Side-chain swaps in a minibinder against erythromycin 3''-O-methyltransferase

The starting design is a 67-residue minibinder modelled against erythromycin 3''-O-methyltransferase from Kiritimatiella glycovorans. All structures and changes in binding here come from computation, not experiment.

Target sequence: MGCTLKRNREIRDWLDHSGPAFLRELGVKEGDTVLDFGCGIGSYAIPAARVTGEKGRVLAVDRSGIHLRSVRSRARRANLEDRMEFVKTGGEEHLDRFESDSCDVVLVFDVLQHLGDWAGFLSAVSRVLVPHGLLLVNPSIDSHPGKVDIDKLAETLDAAGFGENGRTRRRLMHYKHMTEDTVFVYGRV

Starting binder: MRERRTLLRARRYRWRRGDRVYSLRVSVLRLESGRIIERADATVVDLRTGNRDEYYGQARRIARFLR

The two are predicted to dock like this:
Amino acid sequence: MGCTLKRNREIRDWLDHSGPAFLRELGVKEGDTVLDFGCGIGSYAIPAARVTGEKGRVLAVDRSGIHLRSVRSRARRANLEDRMEFVKTGGEEHLDRFESDSCDVVLVFDVLQHLGDWAGFLSAVSRVLVPHGLLLVNPSIDSHPGKVDIDKLAETLDAAGFGENGRTRRRLMHYKHMTEDTVFVYGRV
Amino acid sequence: MRERRTLLRARRYRWRRGDRVYSLRVSVLRLESGRIIERADATVVDLRTGNRDEYYGQARRIARFLR
């Protein structure tokens, strides 16, 4: 029995079942507009599209065209493409093309270590979120220890107008395998 | 199951606003169900930095990125 067969079943279950449940438990709702910043191969964008439903919308944002091709392929196979937009951008830290007060939820999973300007980015996230909108962050403290300075991140989030609502350790998808990591839950104040 | 799509027509638009060049392709497609949809592919090139952003999705939603 190969790790590939078990991994494929875990990925399918995540995309179809446990990922949607995970996002619902964290506060993502039917009808939400969700921006998945640094969406990778769609491990959160696809589950988010299942949660938000036909009246919702998912914006899958990444700098890699290869990643976005994979997300589009997954979305088409799952019949979710019509509720999704795919955005490739190298300048995405400022989110200039995204309307103010237009997203109910922003996901920032496993991407902060690749950003050079957290203050500018989180200020842009605050602008794009609706008042009291939900920000979910995975700074990958368990998967990539030491890559993100959590004290500095917390200070930067506070300065950008976010209030921390909690931290929860969860079993979640990291690229192509399940692991445990911590999700930080923020609200736009 | 992936639904097959037939391209009925496409229109292309290109314009410039300041230092940015915009490209938009709007495609009208027929699904196997007979339903008609409009998809868009767009790019925005910032001539100052060379940055190239790309957008794909429902035409009316993609148009909002191009303001």

The binder's fourth strand pairs with a target strand, its Glu54 and Tyr56 forming backbone hydrogen bonds with target Lys88 and Phe86. Binder Arg5 forms a salt bridge with target Glu81, and binder Arg35 and Arg39 do so with target Asp82. The binder's helix lies over target Glu85, Val87 and Phe98, while its N-terminus reaches target Arg76 and Asn79. Each design below alters the running best, initially this one.

What does G57Y do in the fourth strand? It is predicted to impair binding severely. Binder Gly57 only grazes target Met84 and Glu85, and with tyrosine there the binder has no reliable pose. Probably the ring cannot fit where glycine needs almost no room.

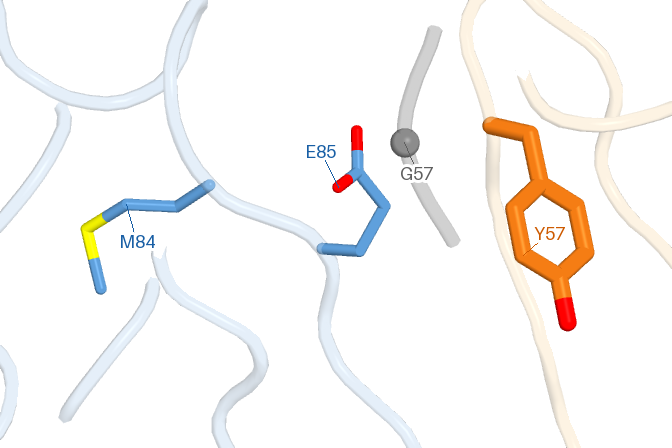
G57Y overlaid on the earlier pose near target Met84 and Glu85, with the old residue gray, the new orange and the target blue. The close-ups each come from a single predicted structure, whose polar contacts are dashed; the description keeps to bonds found in a majority of the models.

How does F65L fare in the helix? Computed binding goes up, making this the running best. Binder Phe65 rests against target Val87, Arg97 and Phe98, whereas leucine keeps only Phe98. Binder Leu66 takes over the backbone hydrogen bond to target Arg97, and binder Arg5 gains a salt bridge with target Asp82. A smaller hydrophobic group may let the helix settle more comfortably.

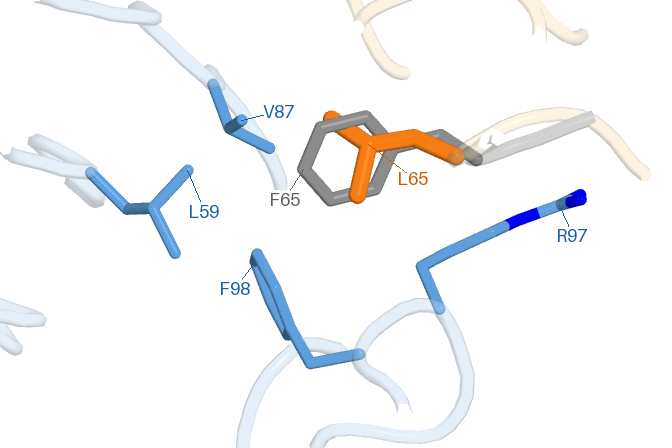
F65L beside target Val87, Arg97 and Phe98.

What follows from M1H at the N-terminus? The design underperforms badly in silico. Binder Met1 just brushes target Arg77, and histidine finds no lasting partner, although binder Asp53 gains a hydrogen bond to the backbone of target Gly90. These small changes do not explain the drop.

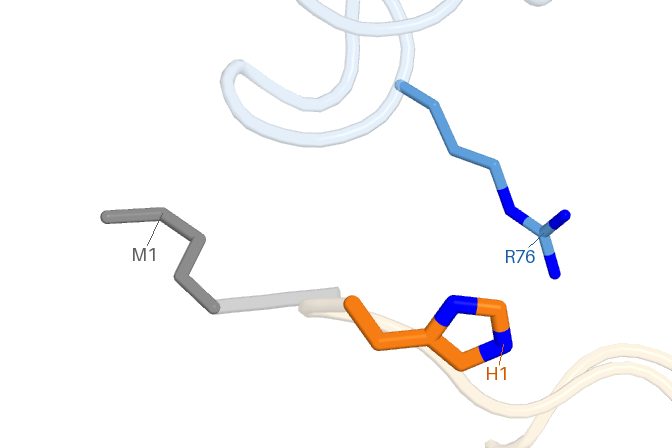
M1H near target Arg76, with the old binder overlaid on the new pose.

What about R39M/Q58R, in the third and fourth strands? The pair is predicted to improve binding and is carried forward. Methionine gives up binder Arg39's salt bridge with target Asp82 and hydrogen bond to the backbone of target Glu81, which it now hardly reaches. Binder Arg5 also lets go of Asp82. At binder position 58, a backbone hydrogen bond to target Glu85 gives way to packing against Asp82, near the like-charged target Arg57. Rearranging the arginines around Asp82 may help, but neither swap can be credited alone.

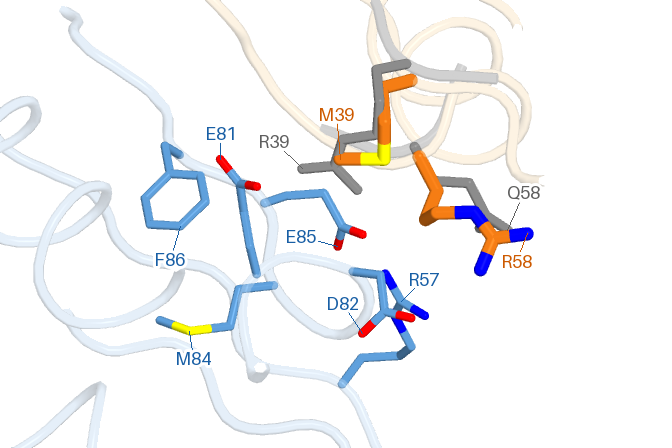
R39M/Q58R among target Arg57, Glu81, Asp82 and Glu85.

How does E54Y/Y56S affect the pairing strand? It gives a far poorer predicted binder. Both positions keep their backbone hydrogen bonds, but binder Tyr56 lies against target Arg72, Glu81 and Phe86, while serine packs only against Phe86 and hydrogen-bonds to Arg72. Losing the ring's broad contact is a plausible cause, though this design cannot separate the swaps.

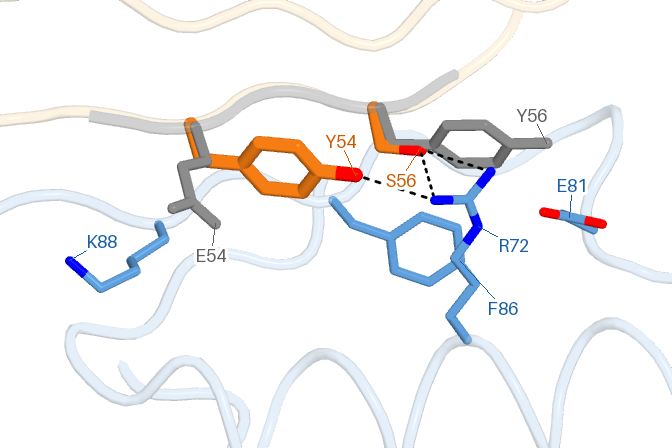
E54Y/Y56S with target Arg72, Glu81, Phe86 and Lys88.

Where does R64H in the helix leave things? Computed binding is about level, and the running best stands. Binder Arg64's salt bridge with target Glu99 becomes a hydrogen bond and packing from histidine, and binder Arg67 also comes against Glu99. That acid seems content with either polar partner.

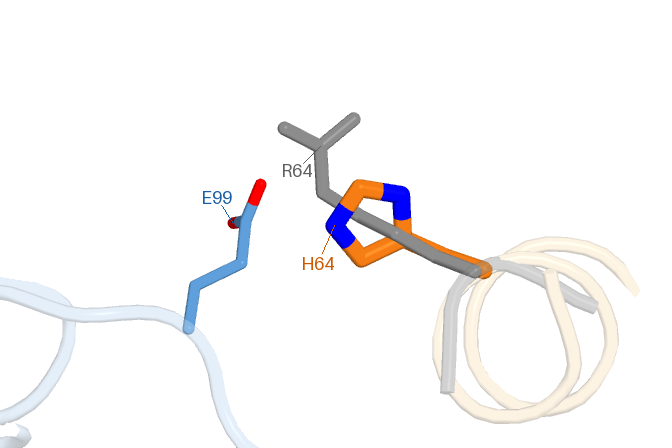
R64H next to target Glu99.

What happens with R58T in the fourth strand? Computed binding falls sharply. Threonine still touches target Asp82 and avoids arginine's like-charge approach to target Arg57, yet hydrogen bonds vanish elsewhere, from binder Tyr22 to target Arg97 and from binder Arg52's backbone to target Lys88. Branching so near the backbone may shift the strand.

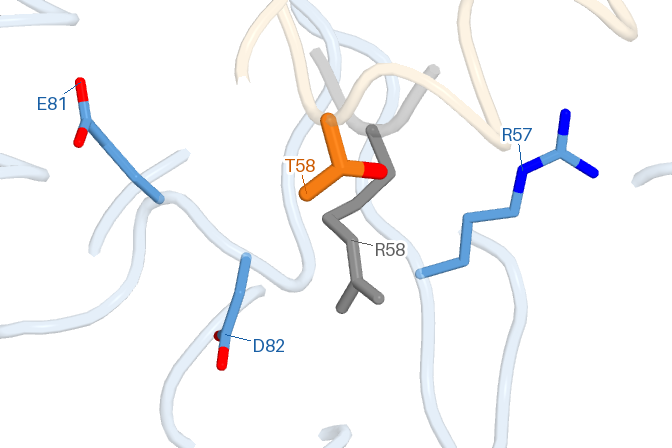
R58T near target Arg57, Glu81 and Asp82.

And Y56N, in the same strand? It is predicted to weaken binding greatly. Binder Tyr56 spans target Arg72, Glu81 and Phe86, and with asparagine no dependable pose emerges. As with serine, a small polar group apparently cannot replace the aromatic ring.

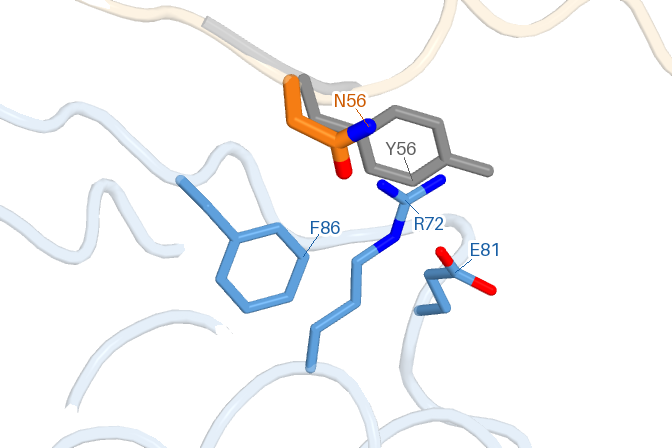
Y56N with target Arg72, Glu81 and Phe86.

What does R2P do in the N-terminal loop? It outperforms the running best in silico and replaces it. Proline lies against target Arg76 and Arg77 just as binder Arg2 does, but without the positive charge, and binder Glu3 gains a backbone hydrogen bond to target Asn79. Less repulsion and a stiffer loop could both contribute.

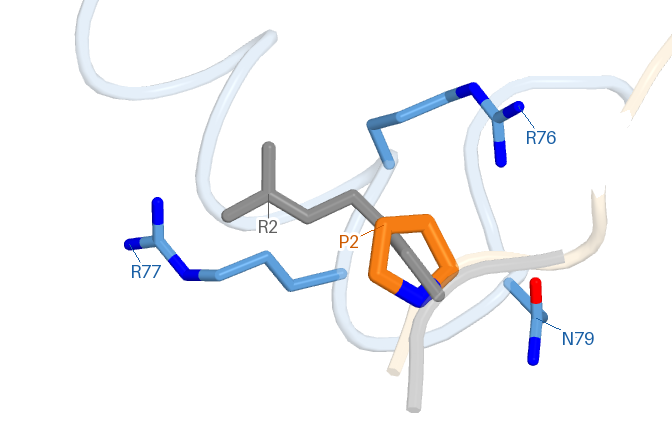
R2P beside target Arg76, Arg77 and Asn79.

How does R58N compare? Predicted binding hardly moves, so arginine stays. Asparagine leaves target Asp82 and Arg57, and its backbone hydrogen-bonds to target Glu85, as the earlier glutamine's did. Positive charge therefore looks optional here, and threonine's problem is more likely its shape.

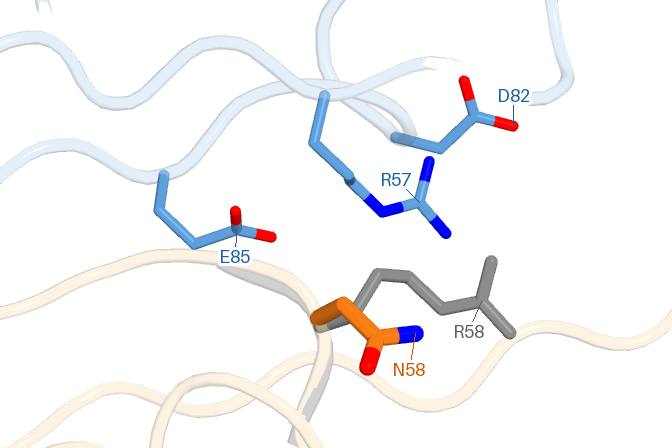
R58N among target Arg57, Asp82 and Glu85.

What comes of R52Q/R61A, in the fourth strand and helix? Computed binding goes down. Binder position 52 keeps its backbone hydrogen bond to target Lys88. Alanine still touches target Glu85 but loses binder Arg61's salt bridge with it and its packing against target Arg57. That bridge is the likelier cause, though neither swap is tested alone.

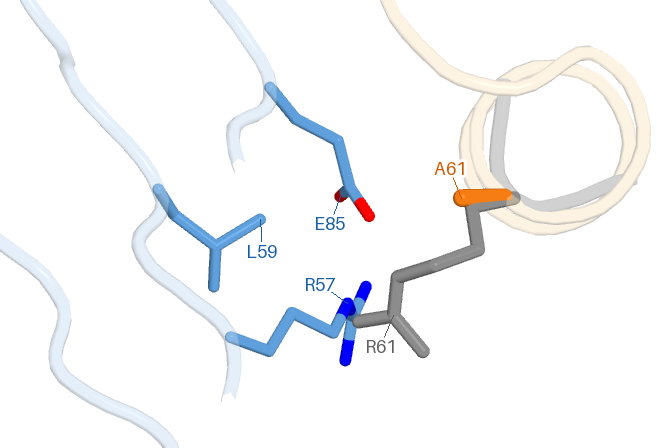
R61A near target Arg57 and Glu85.

How does the helix respond to L65D? The result is a much poorer predicted binder. Binder Leu65 sits against target Phe98, with a backbone hydrogen bond to target Arg97. Aspartate loses both, forming a salt bridge with target Arg57 while approaching the like-charged target Glu85. Hydrogen bonds from binder Glu3, Tyr22 and Arg52 also disappear. New charge pairs apparently cannot make up for the hydrophobic contact.

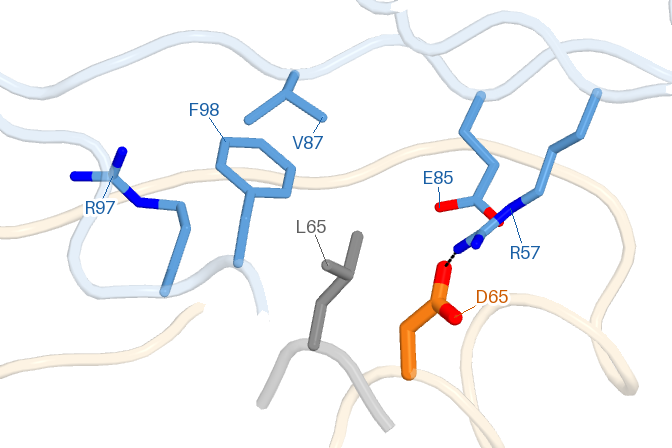
L65D with target Arg57, Glu85, Arg97 and Phe98.

What about R5F/R67H, in the first strand and at the C-terminus? Together they are predicted to impair binding heavily. Binder Arg5 loses its salt bridge with target Glu81, and phenylalanine only skims target Arg76. Binder Arg67 loses its bridge with target Glu99, and histidine scarcely reaches target Arg97. Either loss, or both, could be responsible.

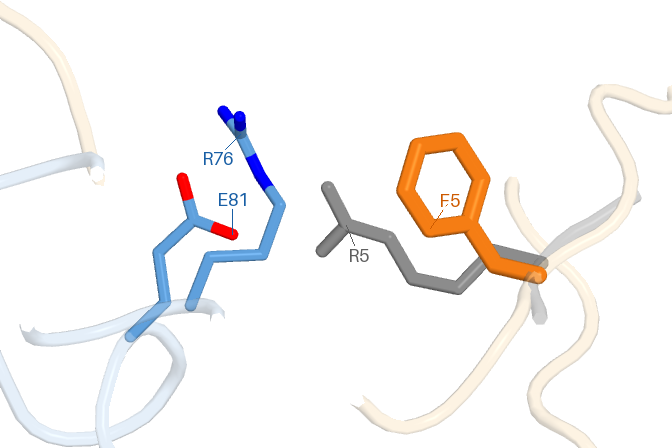
R5F beside target Arg76 and Glu81.

What is the effect of E3D in the N-terminal loop? The design performs about equally in silico and is not kept. Binder Glu3 and Asp3 both hydrogen-bond to target Arg76 and Asn79 through their backbone, which is presumably why side-chain length matters little.

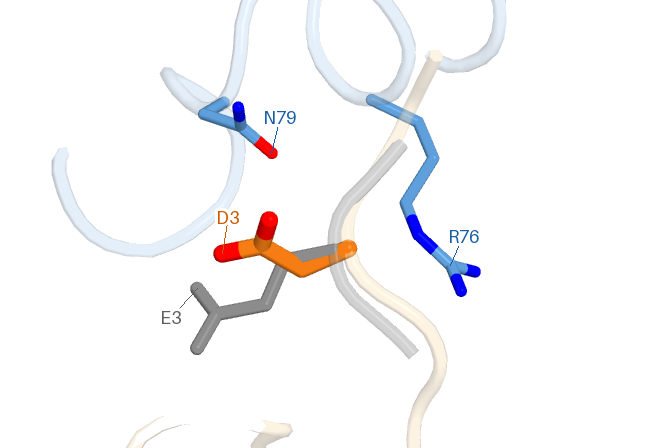
E3D near target Arg76 and Asn79.

How does R35F fare in the third strand? Computed binding drops steeply. Binder Arg35 forms a salt bridge with target Asp82, and with phenylalanine the binder cannot be placed with confidence. An uncharged ring probably leaves that acid without the partner it needs.

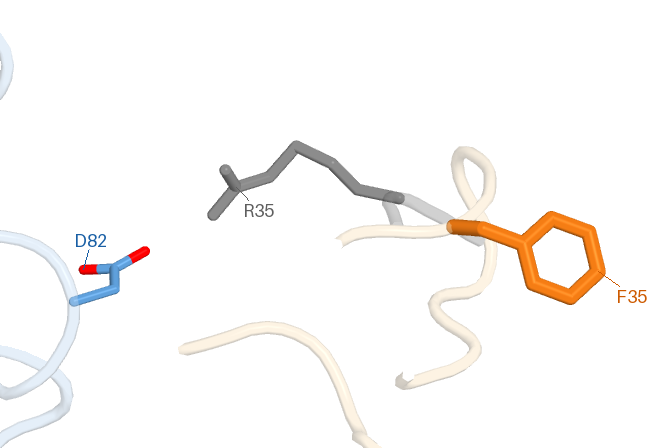
R35F overlaid on the earlier pose near target Asp82.

What does E54Y/Y56S do now that the binder carries Pro2? It again underperforms by a wide margin in silico. Both new side chains hydrogen-bond to target Arg72 and the backbone pairing holds, but binder Tyr56's packing against target Arg72 and Glu81 is gone. Added hydrogen bonds seem a poor substitute.

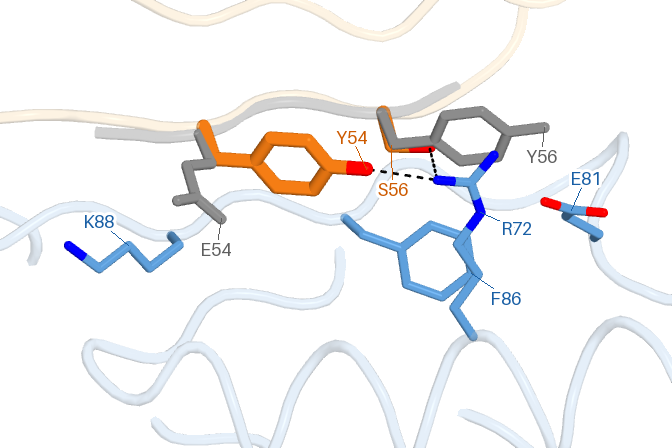
E54Y/Y56S among target Arg72, Glu81, Phe86 and Lys88.

And E54Y by itself? It is predicted to impair binding, though less than the pair, which suggests that Y56S adds its own cost. Tyrosine keeps binder Glu54's contacts with target Lys88 and adds a hydrogen bond to target Arg72, while binder Arg61 stops packing against target Arg57. The contacts do not settle the cause, but an acid may better suit this basic neighborhood.

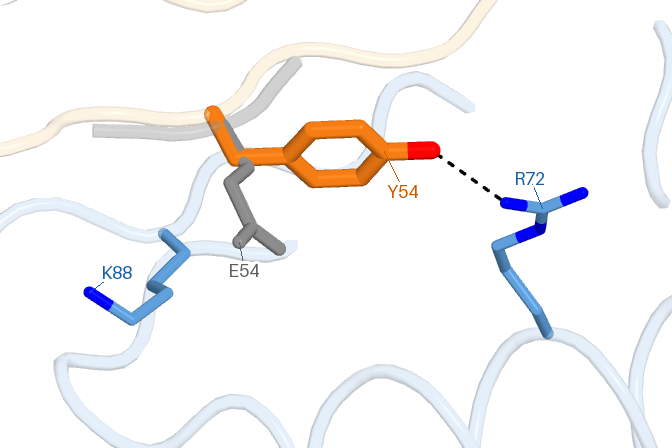
E54Y with target Arg72 and Lys88.

The best design overall carries R2P/R39M/Q58R/F65L. It is a far better predicted binder than the start, and its interface is modelled with confidence.

Final binder: MPERRTLLRARRYRWRRGDRVYSLRVSVLRLESGRIIEMADATVVDLRTGNRDEYYGRARRIARLLR

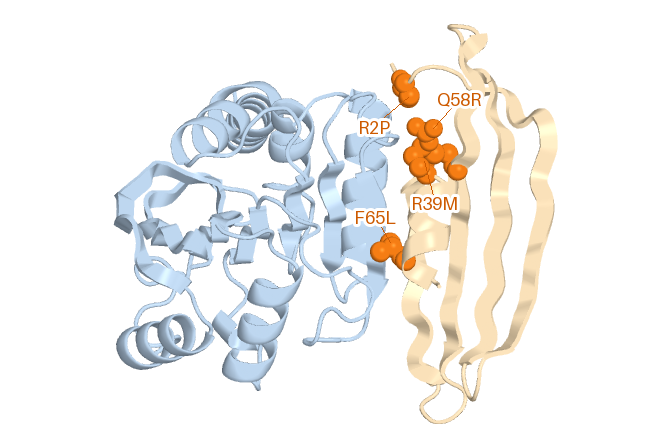
The final complex, with the target pale blue, the binder pale orange and the side chains that differ from the start as orange spheres.

The predictions favor a binder strand paired with target Phe86 and Lys88, carrying glutamate at position 54, tyrosine at 56 and glycine at 57. Binder position 65 does best with leucine against target Phe98, and position 2 with uncharged proline against target Arg76 and Arg77. Binder Arg35 should stay opposite target Asp82. Binder Arg5, Arg61 and Arg67, facing target Glu81, Glu85 and Glu99, also look worth keeping, though each is changed only alongside another swap.

There is latitude in the binder for aspartate at 3, asparagine at 58 and histidine at 64. The predictions argue against small polar residues at 56, tyrosine at 54 or 57, threonine at 58, an acid at 65, phenylalanine at 35 and, for unclear reasons, histidine at 1.